# A Helical Minibinder Against Spermidine Synthase

The starting design is a 91-residue minibinder that lays its second and third helices against spermidine synthase from Nocardioides. All structures and binding effects described here, however plausible, are computed rather than measured.

Target sequence: MWEIVATERAGGFVLRHDGRDQSHVDLDDPTYLAFDYVRRMGDVVDAVGEPGAPLRVVHVGGAGMTLARYVAATRPSSPQIVLEPDAEVTELVRAELPLPRRSGIKVRPVDGRSGVAALRDGQADLLVLDAYDDGLVPADLLTREHFQDVARVLGAGTFLLNLSDRAPFAHTRRVLAGLRESFAQLAMGAEPATLRGRRDGNLMVLASTGPLPLAALRLRAQASAAPYRVLDAALVSDSFGGGVAFAD

Starting design: DEIMEKYKKNIKQFDIFLKIIKALIKIGNKKQRKKFLALQKKAEYSRKNLLEQLEDYKKNPKKKRMVISSLEDVELLLALIKEIIIKIAKE

A model of the two together, with the target as the first chain:
Amino acid sequence: MWEIVATERAGGFVLRHDGRDQSHVDLDDPTYLAFDYVRRMGDVVDAVGEPGAPLRVVHVGGAGMTLARYVAATRPSSPQIVLEPDAEVTELVRAELPLPRRSGIKVRPVDGRSGVAALRDGQADLLVLDAYDDGLVPADLLTREHFQDVARVLGAGTFLLNLSDRAPFAHTRRVLAGLRESFAQLAMGAEPATLRGRRDGNLMVLASTGPLPLAALRLRAQASAAPYRVLDAALVSDSFGGGVAFAD
Amino acid sequence: DEIMEKYKKNIKQFDIFLKIIKALIKIGNKKQRKKFLALQKKAEYSRKNLLEQLEDYKKNPKKKRMVISSLEDVELLLALIKEIIIKIAKE
């Protein structure tokens, strides 16, 4: 079911599950991010905290650990926890896509909901939810109760959540309703075509009880090869209101 | 209306920059041409996106914060493209 396929790019590999590409890893250059939405997550990694300084990061999902490898390369000495319940994919990745020595990446074989609940208050500077099960983010990772735990673990840190949706964004509106209960600051990154309803796409949601680095992220968005927008809290509220939070 | 004028102005600015980039590709050294070709692709893609935004606006021409904000983002992009053209040309 899980397989690793070499790409045309030397050092590049795709991790597939049931014929669907899940992640891309470049063993020669972990800062090369093949998927555009992962490049946009890399922009967030670059912008949070003190530039270049170590970050305490919790990853929920991200099977090939592509973003964790990016963090290890760009922010050396970052302690990182990866919550991945599928031991099969973890074993395959460790064998075929070896992590650099002293990467700081620890994999815990637990689901994201219970794994986050077990973490200590203020344990992370950045928490990344990039988890899909059968094309959907697991429902228990999107409830108001889970977001309370995420906020507890982060303190003033940043929550980065990868969603996939299309207009009229009914699912995303519900997710944002739950996030607003725990986080004072919200932002969203997306392609303009997705925002206008021309196609489905990734919606990169950022949430924090503290400030978000929106000016830096907007500049990165305009410098990107593909059109991309970063929306502040007012735009998110205007465009994605009216949802009822998911609950446990 | 004022929003339509902004769309037209920004499309024209993309066309001006694309003409300049095309000329600089012809006379640049190998390193400059590679960078200008990448910038050309970005500018062409961004222009296409702006045309799509214009068509969507024509179908529903309500003044919305999202429409105004998207035009401000395009103006930022055009300023960055200008700076990048100048930087590459000086290499």

On the binder's helix 2, Lys42 hydrogen-bonds to the target's backbone, while Asn49, Glu52, Gln53 and Asp56 gather around target Arg196. On helix 3, Arg65 pairs with target Asp238, Asp73 bridges target Arg218 and Arg229, and Leu76, Leu77 and Leu80 rest against target Gln222.

Each variant is compared with the template, the best design up to that point. Throughout, residues numbered above 91 are the target's and the rest are the binder's.

## 1. Positions 49, 52 and 56

Carrying methionine in place of Asn49, tryptophan in place of Glu52 and leucine in place of Asp56, the binder is predicted to attach far less firmly. No reliable bound structure emerges, plausibly because these hydrophobic swaps deprive target Arg196 and Arg198 of their polar partners.

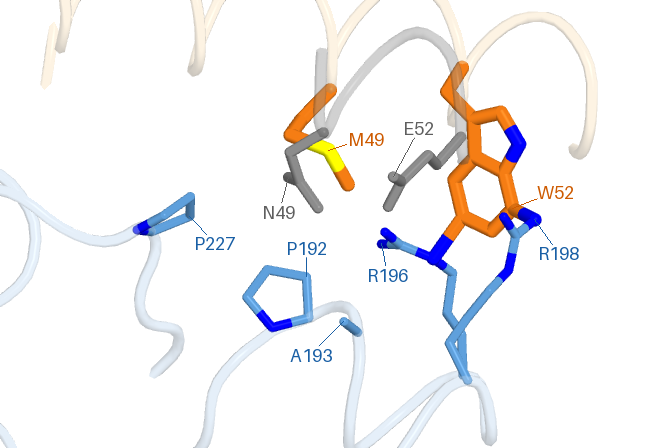
Met49 and Trp52 near target Arg196 and Arg198, with old side chains gray, new ones orange and target residues blue. Throughout, dashed lines are the polar contacts of just the one model drawn; some don't hold up in repeat predictions, and the text doesn't count them.

## 2. Positions 46 and 76

Aspartate in place of Ser46, with glutamate in place of Leu76, makes a much poorer predicted binder, with no dependable placement. Ser46 only grazes target Pro227, whereas Leu76 lies against Leu219 and Gln222. A charge beside nonpolar surface could be costly at either site.

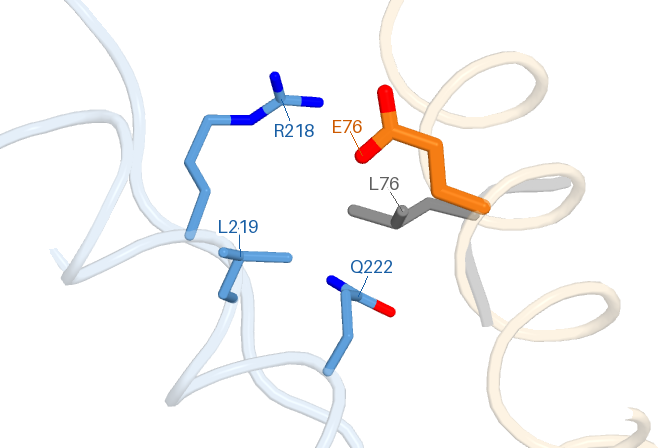
Glu76, laid onto the template's pose, near target Arg218, Leu219 and Gln222.

## 3. Positions 53, 56 and 65

The form with arginine in place of Gln53, alanine in place of Asp56 and proline in place of Arg65 is expected to grip far less tightly. Its pose is uncertain. Possible causes include like charge beside target Arg196, forfeited salt bridges on both helices, and proline's distortion of helix 3.

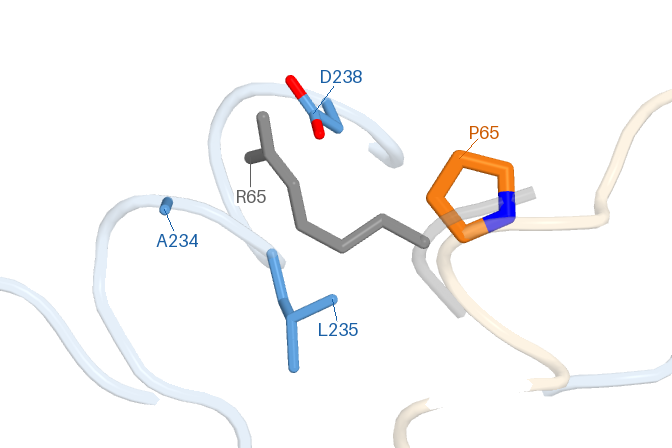
Pro65, laid onto the template's pose, near target Leu235 and Asp238.

## 4. Positions 49 and 53

By prediction, glutamate in place of Asn49, together with threonine in place of Gln53, likely enhances binding. Position 49 trades its hydrogen bond to target Arg196 for a salt bridge, while the shorter Thr53 largely withdraws from that arginine. Elsewhere, Glu72 pairs with target Arg218. Either swap could be responsible, and both enter the template.

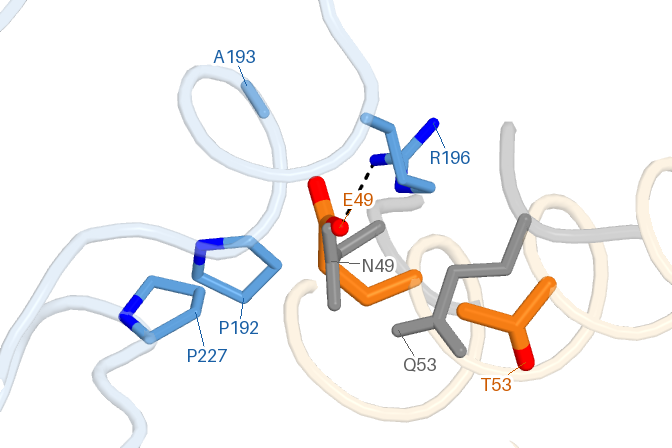
Glu49 and Thr53 near target Pro192, Arg196 and Pro227.

## 5. Position 77

With alanine in place of Leu77, the binder is expected to attach more firmly. Leucine presses against target Gln222, which alanine scarcely reaches. A small, helix-favoring residue may let helix 3 settle better, consistent with a new hydrogen bond from Ser69 to target Arg218. Ala77 joins the template.

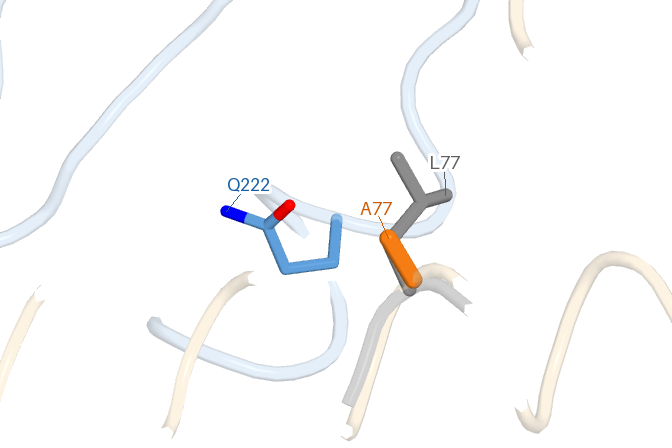
Alanine in place of Leu77 beside target Gln222.

## 6. Position 49

Relative to the template, arginine in place of Glu49 makes a far poorer predicted binder. Contact with target Pro192 persists, but the salt bridge to Arg196 gives way to two positive charges side by side. Repulsion is the likely cause.

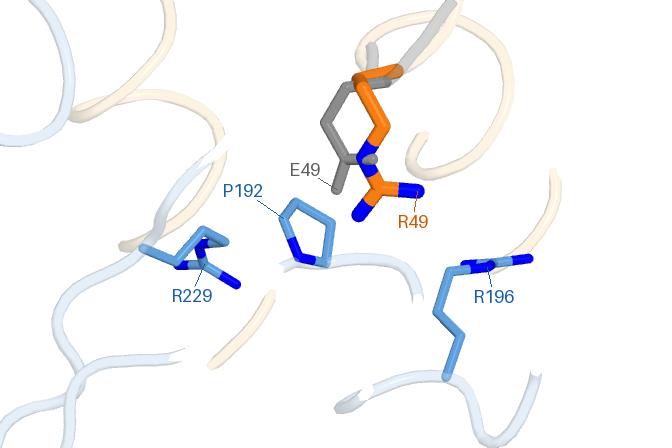
Arg49 near target Pro192, Arg196 and Arg229.

## 7. Positions 65, 69 and 77

The variant with valine in place of Arg65, leucine in place of Ser69 and arginine in place of Ala77 has a far looser computed grip. It cannot be placed reliably. Valine cannot keep the salt bridge to target Asp238, nor leucine the side-chain hydrogen bonds to Arg218 and Arg229, and arginine restores bulk at 77. Any of these may contribute.

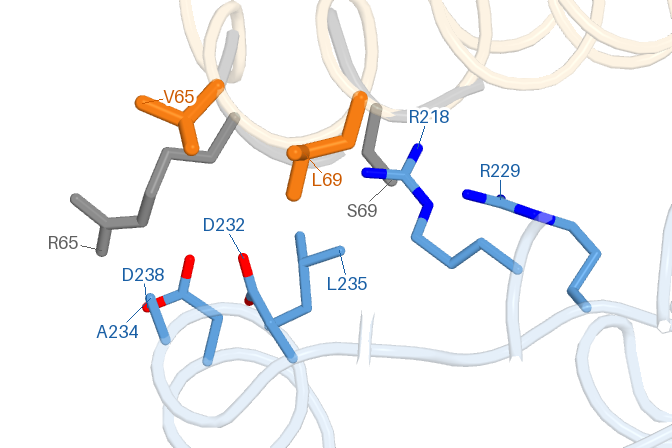
Val65 and Leu69, laid onto the template's pose, near target Arg218, Arg229 and Asp238.

## 8. Position 42

As modelled, asparagine in place of Lys42 likely diminishes binding sharply. Like lysine, it hydrogen-bonds to the backbone of target Ser224, and it adds a bond to Ala225, so its own contacts do not explain the drop. The shorter side chain may shift the binder, since Ser69 and Leu76 lose contacts with target Arg218.

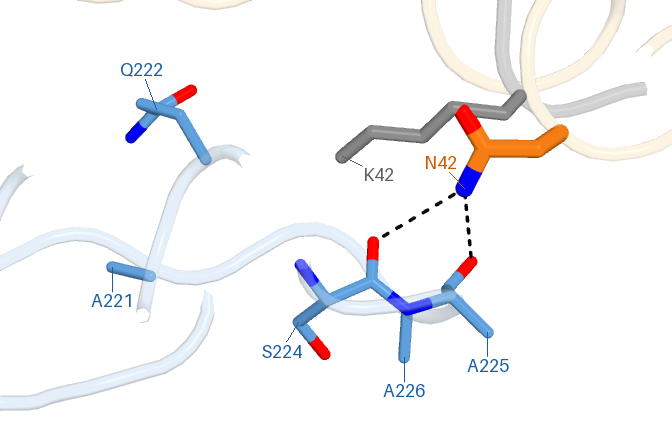
Asn42 near target Gln222, Ser224 and Ala225.

## 9. Positions 47, 69 and 80

Carrying glutamine in place of Arg47, arginine in place of Ser69 and phenylalanine in place of Leu80, the binder is predicted to attach much less firmly. No convincing pose results. Arg47 has no lasting target contact, so suspicion falls on positive charge near target Arg218 and Arg229, or on a bulky ring where Leu80 meets Leu219, Gln222 and Ala223.

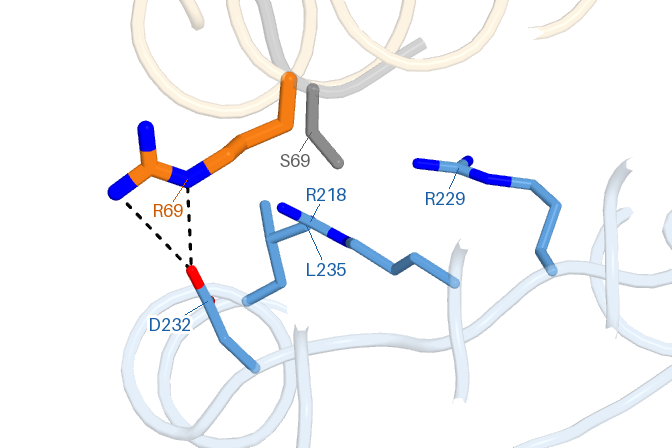
Arg69 with target Arg218, Arg229, Asp232 and Leu235.

## 10. Positions 49 and 53

Asparagine in place of Glu49, with aspartate in place of Thr53, makes a roughly equivalent binder by prediction. Asn49 hydrogen-bonds to target Arg196 while Asp53 takes over the salt bridge, suggesting that this arginine accepts a partner from either helical turn. The template stays unchanged.

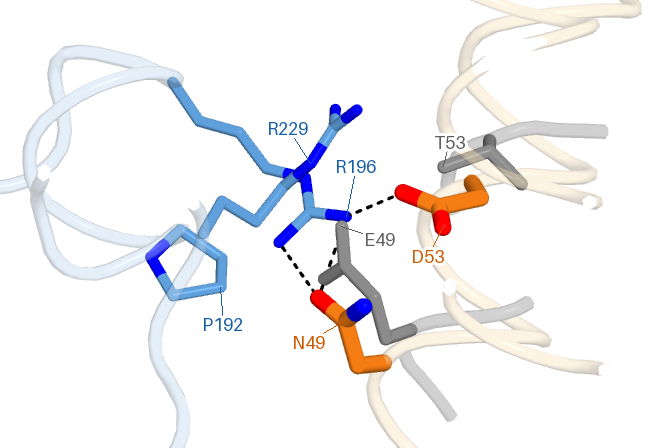
Asn49 and Asp53 near target Pro192, Arg196 and Arg229.

## 11. Positions 7, 49 and 84

The form with phenylalanine in place of Tyr7, asparagine in place of Glu49 and glutamate in place of Ile84 is predicted to grip more tightly. Asn49 exchanges the salt bridge to target Arg196 for hydrogen bonds and adds contact with Pro227, while Glu52 and Thr53 also engage Arg196. Positions 7 and 84 make no steady target contact but may act indirectly, so no single swap earns the credit. All three enter the template.

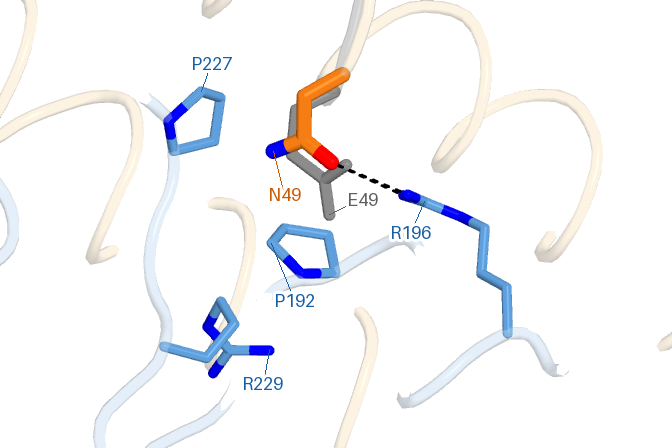
Asn49 near target Pro192, Arg196 and Pro227.

## 12. Positions 42 and 65

By prediction, histidine in place of Lys42, with asparagine in place of Arg65, likely diminishes binding. Histidine keeps the hydrogen bonds to the target's backbone. Asn65 reduces the salt bridge with target Asp238 to a hydrogen bond and leaves Leu235, a plausible cause, though histidine may share the blame.

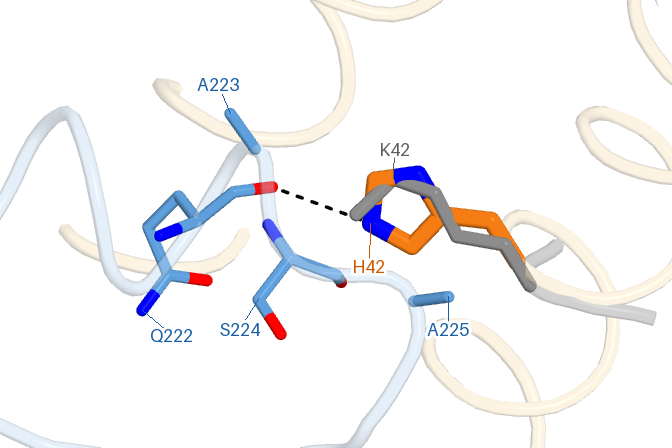
His42 beside target Gln222 through Ala225.

## 13. Positions 17 and 29

With asparagine in place of Phe17 and aspartate in place of Asn29, the binder is expected to attach about as firmly. These sites, in helix 1 and a loop, lack steady target contact before and after, which probably explains the tolerance. Neither swap is kept.

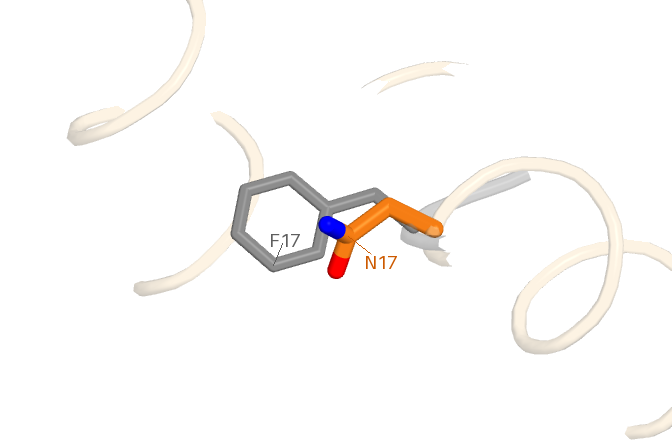
Asparagine in place of Phe17, with no target residue near enough to draw.

## 14. Positions 42 and 53

Glutamine in place of Lys42, with tyrosine in place of Thr53, gives a binder predicted to be about equal to the template. Gln42 retains the hydrogen bond to the backbone of target Gln222, though not Ser224. Tyr53 trades a hydrogen bond to Arg196 for packing against Pro192 and Arg229. Gains and losses may cancel, and neither swap is kept.

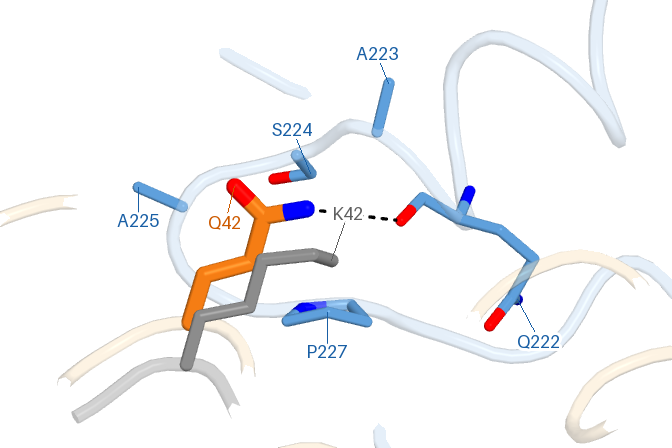
Gln42 near target Gln222, Ser224 and Pro227.

## 15. Position 73

The form with asparagine in place of Asp73 is computed to grip less tightly. The neutral amide hydrogen-bonds to target Gln222 but loses the salt bridges to Arg218 and Arg229. Because the two side chains are similar in size, charge is probably what matters.

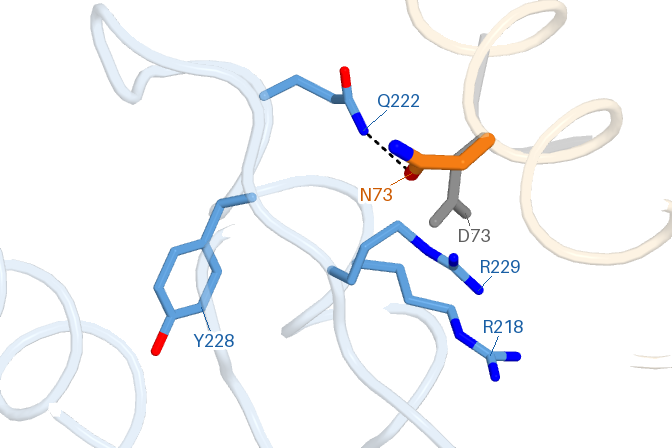
Asn73 near target Arg218, Gln222 and Arg229.

## 16. Position 42

As modelled, glutamate in place of Lys42 likely diminishes binding greatly. Contact with target Ala225 remains, but the hydrogen bonds to the backbone of Gln222 and Ser224 vanish, presumably because a carboxylate has no hydrogen to offer carbonyl oxygens.

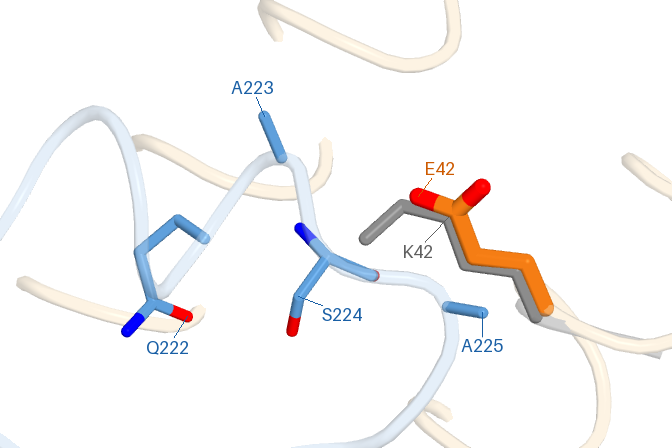
Glu42 beside target Gln222 through Ala225.

## 17. Positions 70 and 76

Carrying alanine in place of Ser70 and isoleucine in place of Leu76, the binder is predicted to attach with about equal firmness. Isoleucine preserves the packing against target Leu219 and Gln222. Alanine gives up a hydrogen bond to Arg229, perhaps offset by new bonds from Ser69 and Glu72 to target Arg218. The template stands.

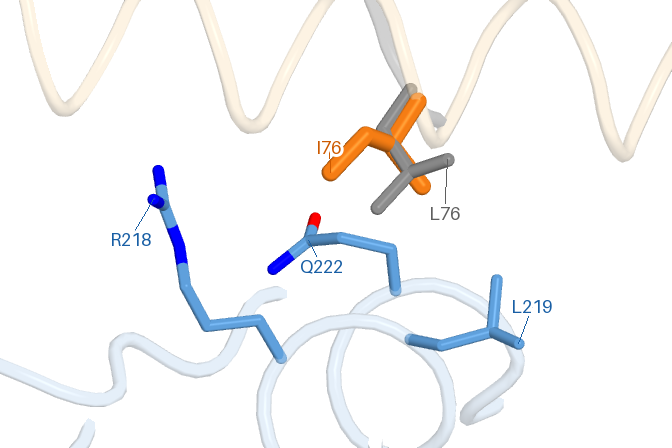
Ile76 near target Arg218, Leu219 and Gln222.

## What the target asks of a binder

The best design is variant 11, predicted to bind far better than the start. It differs by Phe7, Thr53, Ala77 and Glu84, with position 49 back at asparagine.

Final design: DEIMEKFKKNIKQFDIFLKIIKALIKIGNKKQRKKFLALQKKAEYSRKNLLETLEDYKKNPKKKRMVISSLEDVELALALIKEEIIKIAKE

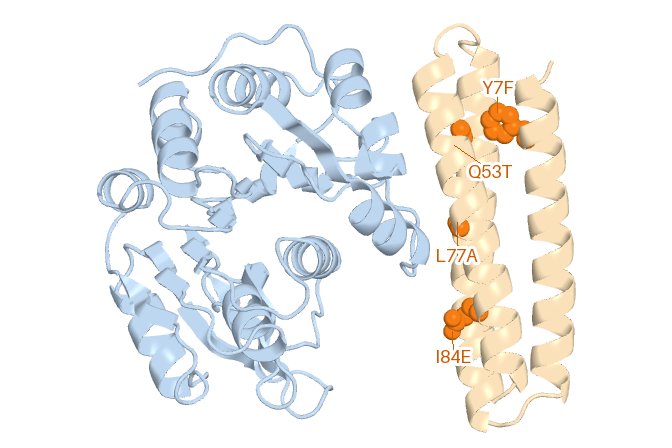
The final complex, with the target pale blue, the binder pale orange and side chains that differ from the start as orange spheres.

On helix 2, the predictions favor polar or acidic residues at 49, 52 and 56, facing target Arg196 and Arg198, with more freedom at 53. Position 42 appears to need a long hydrogen-bond donor, such as lysine, to meet the target's backbone.

On helix 3, they favor aspartate at 73, between target Arg218 and Arg229, and alanine over leucine at 77. Combined swaps suggest, less directly, keeping arginine at 65 opposite target Asp238, a small polar residue at 69, and aliphatic side chains at 76 and 80.

The predictions argue against positive charge facing the target's arginines, hydrophobic replacement of several of their partners at once, a neutral amide at 73, and asparagine or glutamate at 42.